A minibinder against a Parachlamydiales antibiotic biosynthesis monooxygenase

A tyrosine on a surface helix lies at the centre of this site on the antibiotic biosynthesis monooxygenase from Parachlamydiales, with a glycine-containing loop to one side and a glutamate a turn further along. The binder is a 64-residue miniprotein. The structures and binding outcomes described here are all predictions, with no affinity measurements behind them.

Target sequence, possibly one domain of the protein: MFAVIYRGYVKTGCEAYYLECWTTVASYFVEECGALGSTLHKTDEGMWIAYSKWPDKATRDALWSSGKGEANAKLPLHVQEAINGLKLCLEEEKLLPEICMEVLEEIAPRRF

Starting binder sequence: QEPRFTMLEMVSYLKEKYGINSSDDKKFFESFLAKAQEVYEKNNSKTISESELEAIIEEVKKEQ

Folding the sequences together gives this model.
Amino acid sequence: MFAVIYRGYVKTGCEAYYLECWTTVASYFVEECGALGSTLHKTDEGMWIAYSKWPDKATRDALWSSGKGEANAKLPLHVQEAINGLKLCLEEEKLLPEICMEVLEEIAPRRF
Amino acid sequence: QEPRFTMLEMVSYLKEKYGINSSDDKKFFESFLAKAQEVYEKNNSKTISESELEAIIEEVKKEQ
């Protein structure tokens, strides 16, 4: 099982658009693309953090074209537009690399 | 009743009606999104009316 953390800062005044775009993309990935769940967080310090789970890294990577953050042209247009909205809303000067992880153990109220 | 728009629908509306897109008009879009968010908060709603949307467009045009 693969997990990834995305981190960044949302431009002041773009929070609502970012959230709508994120919800659109994350919902599509869970419903149509085999994602195993996603959670969006905001820290007390103002960082926006997404945690997402996938069966494997290859399943996640198939949704992206050649570069990080570049949508696969086969995604629905409304999903591609939402991905562009995420990019618009992020502070480019504060971009952080993703953190790719292997899930070793998970203890949760819900069983898999 | 006049149409109501989500944020994503407003972005489509700008492109289709005014030829305004996020890649070429970034300053306009940032101002537009901030004003749209204020209207959301004022109305306690996730949608904006066409009248409100057009008023925001005019306000941002005056600032540019």

At the outset, M7, L8 and V11 on the binder's first helix and L33 on its second surround that tyrosine, target Y17. Binder T6 and the first helix's backbone hydrogen-bond to target E20, while binder Q37 reaches target G13, E15 and A16. Every mutation is made in the binder and compared with the parent sequence, meaning the best design up to that point.

1. For the Y40F variant, we would expect weaker binding than the parent sequence offers. Y40, on the second helix, only grazes target A16 and E20. Phenylalanine keeps the ring but lacks the hydroxyl, and it touches A16 alone; a salt bridge from binder K26 to target E92 also disappears. The hydroxyl may make a useful polar neighbour for the E20 carboxylate, although no steady hydrogen bond appears at this stage. Tyrosine stays.

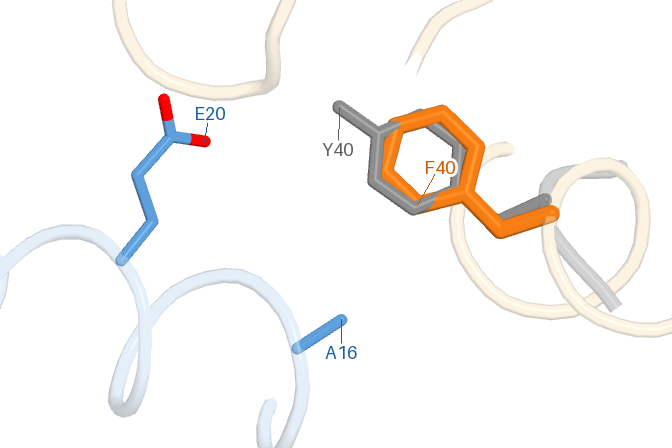
Y40F beside target A16 and E20, with the old side chain in gray, the new one in orange and target residues in blue. Here and below, any dashes link polar atoms that lie close in one sampled model; only those that persist from model to model count as bonds in the text.

2. With E30M, binding to the target probably improves. The second-helix glutamate lies against target K11 and forms a salt bridge with it, whereas methionine settles against target C14 and L88. Binder F29 also gains contact with target Y17, while binder L8 loses target C21, T24 and A82. Covering nonpolar surface plausibly repays more than an ion pair that must compete with water. E30M enters the parent sequence.

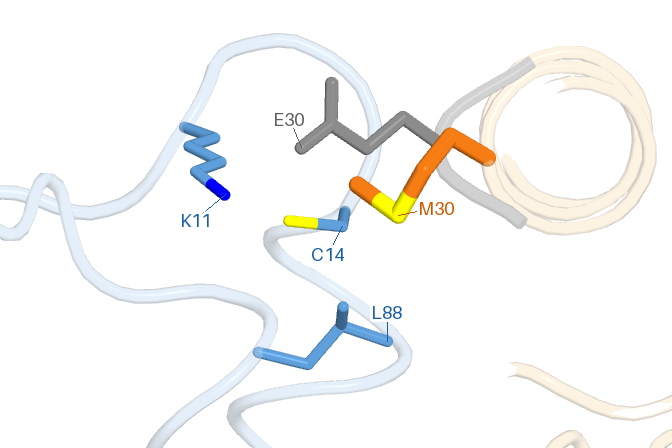
E30M with target K11, C14 and L88.

3. The predicted effect of V11L on binding is a large reduction. Both valine and leucine rest on target Y17 from the first helix, and binder L8 even regains target T24, so the contacts do not explain the loss. One possibility is that the longer side chain fits poorly in the space beside the ring. Valine is retained.

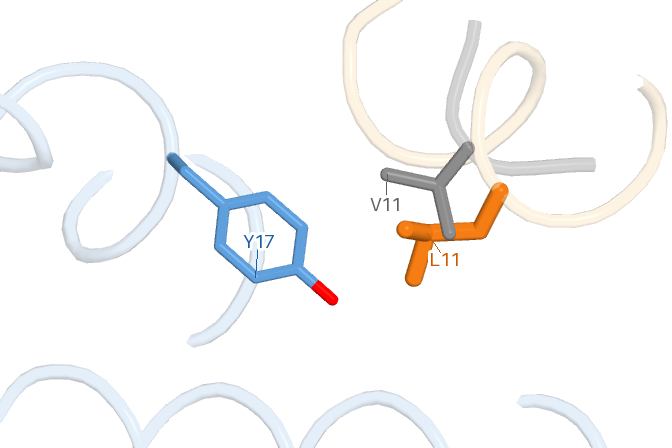
V11L next to target Y17.

4. What L8I produces, in the model, is tighter binding. Leucine in the parent sequence lies against target Y17 and E20, and its backbone hydrogen-bonds to E20. Isoleucine preserves all of this and also reaches target C21. The two residues are isomers, so the gain presumably comes from shape, with the branch nearer the backbone better suited to this face of the target helix. L8I is carried forward.

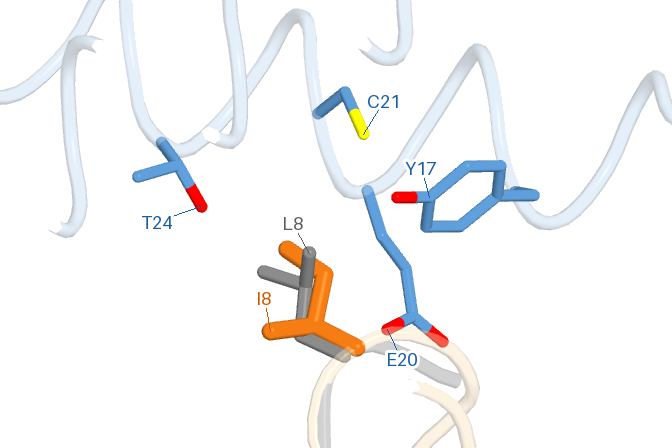
L8I among target Y17, E20, C21 and T24.

5. For the variant combining V11I, K26R and K46F, we would expect much weaker binding. I11 still meets target Y17. On the second helix, R26 remains close to the like charge of target K11 but gives up the lysine's contact with target L88. In a binder loop, F46 loses the faint touch of K46 on target E20. Crowding at position 11 would echo V11L, but the three effects cannot be separated, and none of the mutations is kept.

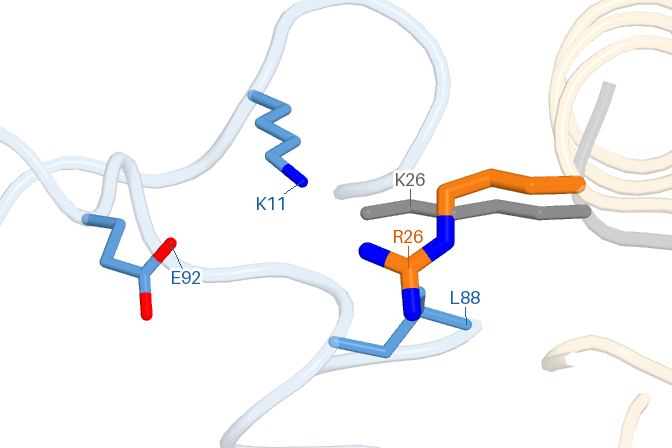
K26R with target K11, L88 and E92.

6. With A34P, E38I and S45D together, binding probably strengthens. On the second helix, P34 stays against target G13 but loses alanine's backbone hydrogen bond to it, consistent with proline having no amide hydrogen. Positions 38 and 45 make no lasting target contact before or after. Binder K26 leaves both the like-charged target K11 and target L88, and binder F29 leaves target Y17. Relief of repulsion or a change in the binder's conformation may contribute, but no single mutation can be credited. All three join the parent sequence.

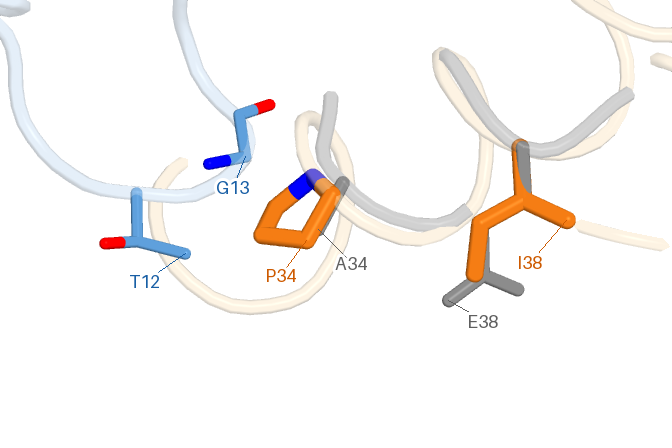
A34P and E38I near target T12 and G13.

7. The computed effect of V11I, M30I and L33P is a severe reduction in binding. In the parent sequence, V11 contacts target Y17, M30 now lies against target K11 and L88, and L33 covers target C14 and Y17. The variant cannot be placed reliably on the target, so its contacts are unknown. A second proline directly before P34 could distort the helix, though the other mutations may share the blame. The set is discarded.

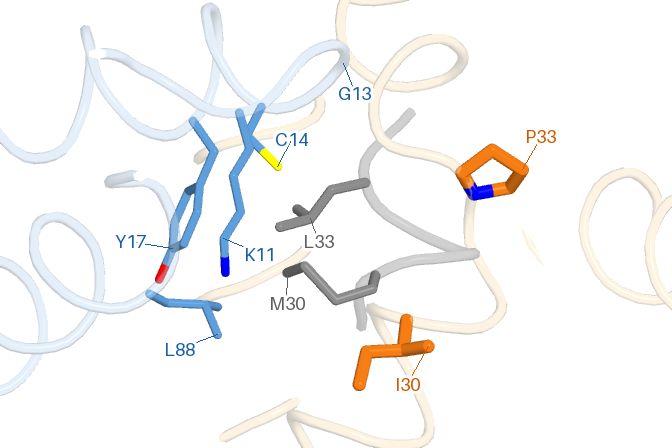
L33P and M30I, laid onto the earlier design's pose, with target K11, G13, C14, Y17 and L88.

8. What V11L produces in the current parent sequence is, by prediction, far weaker binding. Leucine again touches target Y17, but this time binder T6 and the backbones of M7 and I8 all lose their hydrogen bonds to target E20. The larger residue may displace the start of the first helix. Since the penalty appears in two backgrounds, a close steric limit is a reasonable inference, and V11 stays.

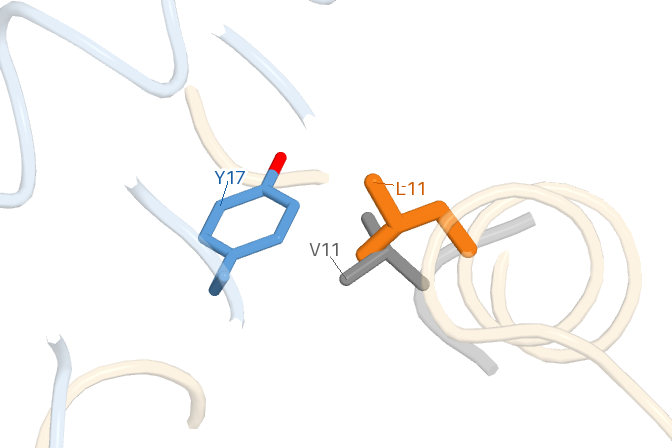
V11L against target Y17.

9. For the T6L, Q37S and K46R variant, we would expect binding to be far weaker than the parent's. Leucine cannot make the hydrogen bond that T6 offers target E20 from the loop before the first helix. Q37, on the second helix, lies against target G13 and A16 and hydrogen-bonds to E15 and to the E15 and A16 backbone; the short serine bonds only to the G13 backbone. R46 makes no steady contact. The lost polar interactions are likely causes, though their shares are unknown, and the parent sequence stands.

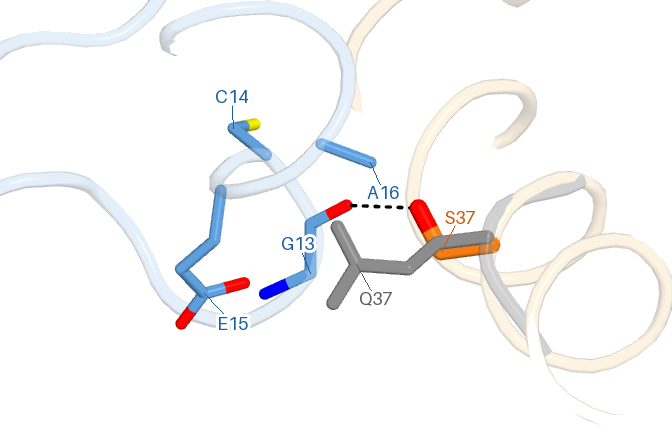
Q37S with target G13, C14, E15 and A16.

10. With K15R, binding probably persists about unchanged. K15, on the first helix, forms a salt bridge with target E81 in the parent sequence, and arginine supplies the same charge pairing. The hydrogen bond from binder T6 to target E20 drops out with no evident cost, which suggests that it is dispensable on its own. Lysine is kept.

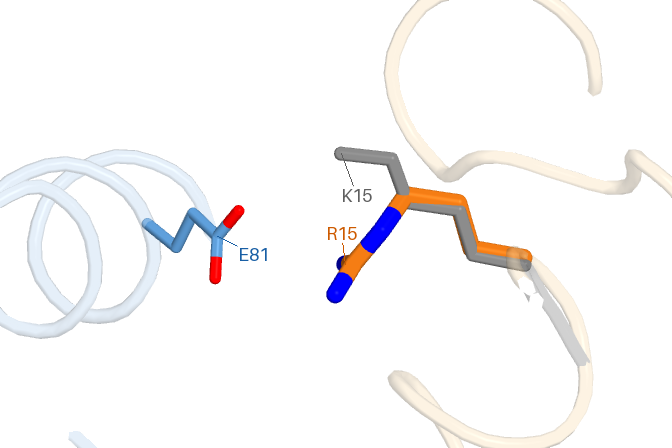
K15R opposite target E81.

11. The modelled effect of M7Q, S22D and Y40L is a large loss of binding. Q7 keeps the backbone hydrogen bond to target E20 and contact with A16 and Y17, but lacks methionine's packing against E20. Y40, which in this parent rests on target A16 and hydrogen-bonds to E20, gives way to a leucine that holds neither. The loop residue D22 merely brushes target N84, G85 and L88, where serine brushed L88. Weaker engagement around E20 is a plausible cause, and the variant is set aside.

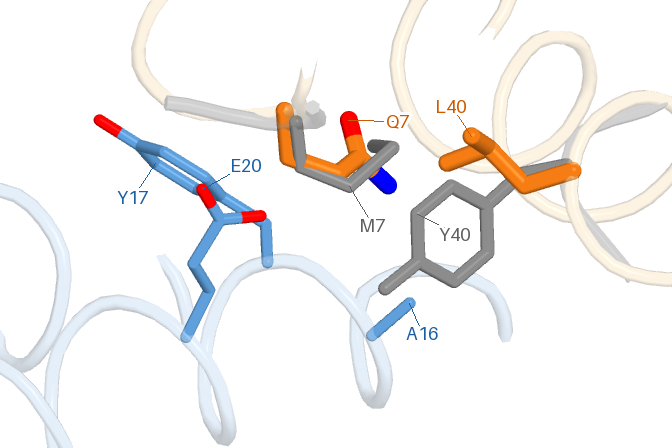
M7Q and Y40L with target A16, Y17 and E20.

12. What V11I, L33A and Q37E produce together is much weaker predicted binding. No dependable bound arrangement emerges, so the explanation rests on the parent's contacts. Alanine would remove much of the surface that L33 presents to target C14 and Y17, glutamate would bring a negative charge to target E15, and isoleucine would add bulk beside Y17. Any of these could matter, and none is adopted.

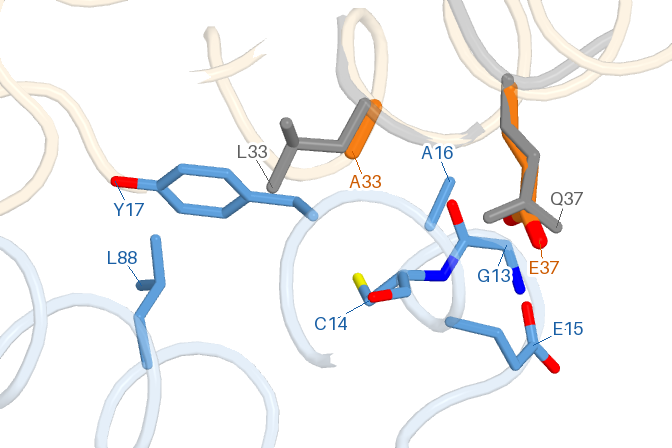
Q37E and L33A, laid onto the earlier design's pose, with target G13, C14, E15, A16, Y17 and L88.

13. For the Q37R variant, we would expect a steep fall in binding. Arginine stays against target G13 and forms a salt bridge with E15, but it loses glutamine's packing on A16 and its hydrogen bonds to the E15 and A16 backbone. This lone mutation suggests that a well-placed neutral amide is worth more here than a complementary charge, a reading consistent with the serine and glutamate variants. Q37 remains.

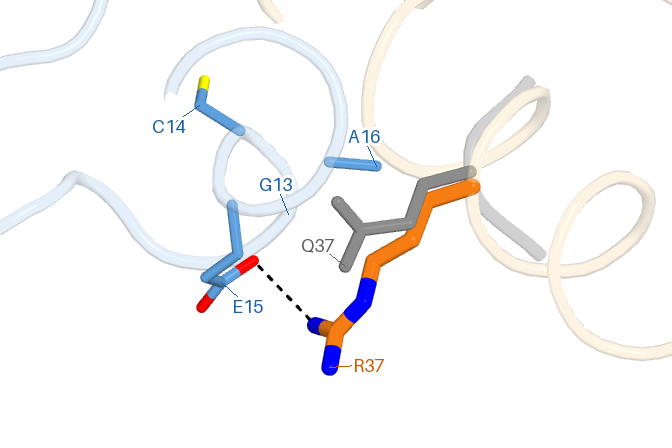
Q37R with target G13, C14, E15 and A16.

14. With K15H, binding probably stays at about the parent's level. Histidine is shorter than lysine and mostly uncharged at neutral pH, and the salt bridge to target E81 vanishes with no steady contact in its place. Taken with K15R, this implies that the ion pair contributes little. The parent sequence is unchanged.

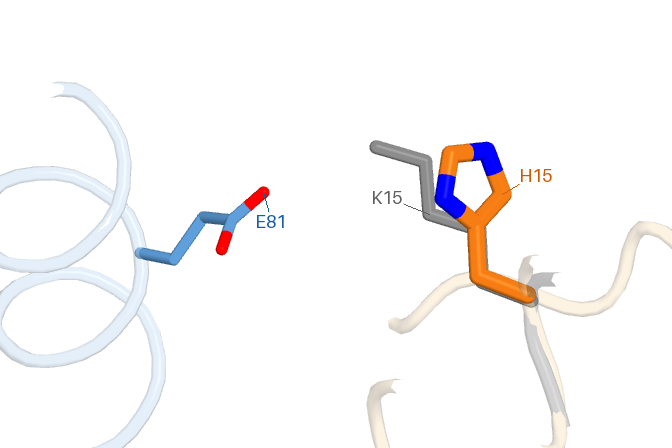
K15H and target E81.

15. The expected effect of S22R, P34A and K46Y on binding is a large reduction. Where serine barely reaches target L88, R22 lies against it and hydrogen-bonds to target Y17. A34 restores the backbone hydrogen bond to target G13, and Y46, like lysine, only skims target E20. Binder K15 loses its salt bridge to target E81, but K15H shows that loss to be tolerable. The contacts therefore leave the result unexplained, and these mutations go no further.

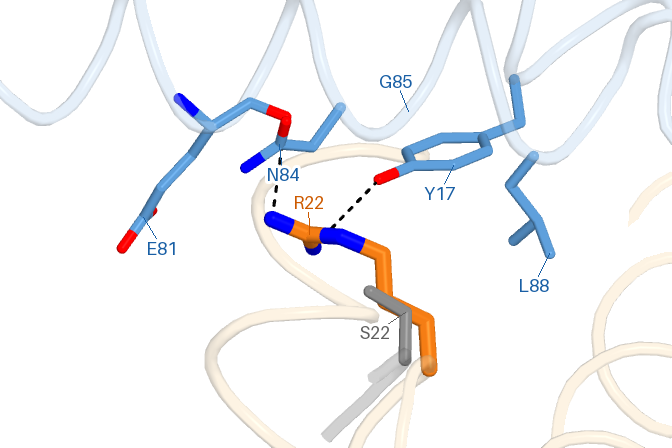
S22R with target Y17, E81, N84, G85 and L88.

16. What M7S produces is far weaker computed binding. Serine keeps contact with target Y17 and E20, along with the backbone hydrogen bond to E20, but falls short of target A16. Binder Y40 also loses its hold on A16 and its hydrogen bond to E20. The long nonpolar methionine seems both to cover the target helix and to support Y40, which would also fit the variant containing M7Q. Methionine is retained.

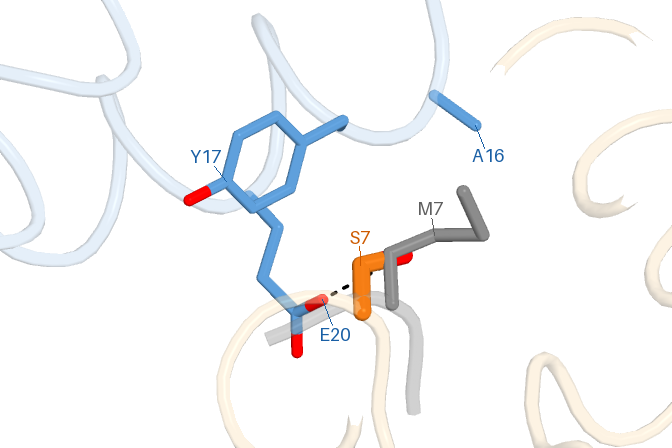
M7S with target A16, Y17 and E20.

17. For the F29M variant, we would expect binding on par with that of the parent sequence. Phenylalanine and methionine both rest on target L88 from the second helix. This contact apparently accepts a sizeable nonpolar side chain with or without an aromatic ring. With no clear advantage from the change, F29 stays.

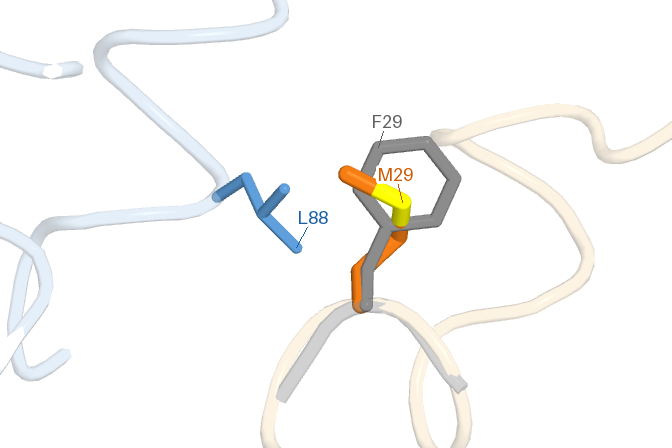
F29M against target L88.

The best design overall is variant 6, which carries L8I, E30M, A34P, E38I and S45D. It is predicted to bind far better than the starting design, and its interface is modelled with confidence.

Final binder sequence: QEPRFTMIEMVSYLKEKYGINSSDDKKFFMSFLPKAQIVYEKNNDKTISESELEAIIEEVKKEQ

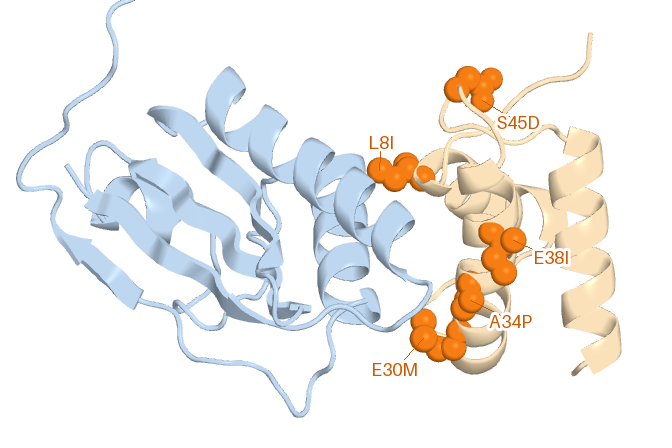
The whole final complex, with the target in pale blue, the binder in pale orange and the side chains that differ from the start as orange spheres.

The predictions favor a closely fitted nonpolar surface around target Y17: a long methionine at binder position 7, isoleucine at 8 reaching target C21, and a compact valine at 11. L33 completes this surface, although it is only ever changed alongside other residues. Toward target L88, methionine is preferred to glutamate at binder position 30, and either phenylalanine or methionine serves at 29. P34 is accommodated against target G13, but its benefit cannot be separated from those of I38 and D45.

Among polar groups, the predictions favor glutamine at binder position 37 for the backbone of target E15 and A16. They also favor presenting the first helix's backbone and the hydroxyl of binder Y40 to target E20. The changes to avoid are leucine at 11, serine at 7, arginine at 37 and phenylalanine at 40, with isoleucine at 11 and proline or alanine at 33 also suspect. Salt bridges to target K11, E15 or E81 are not predicted to be worth sacrificing close packing or backbone hydrogen bonds.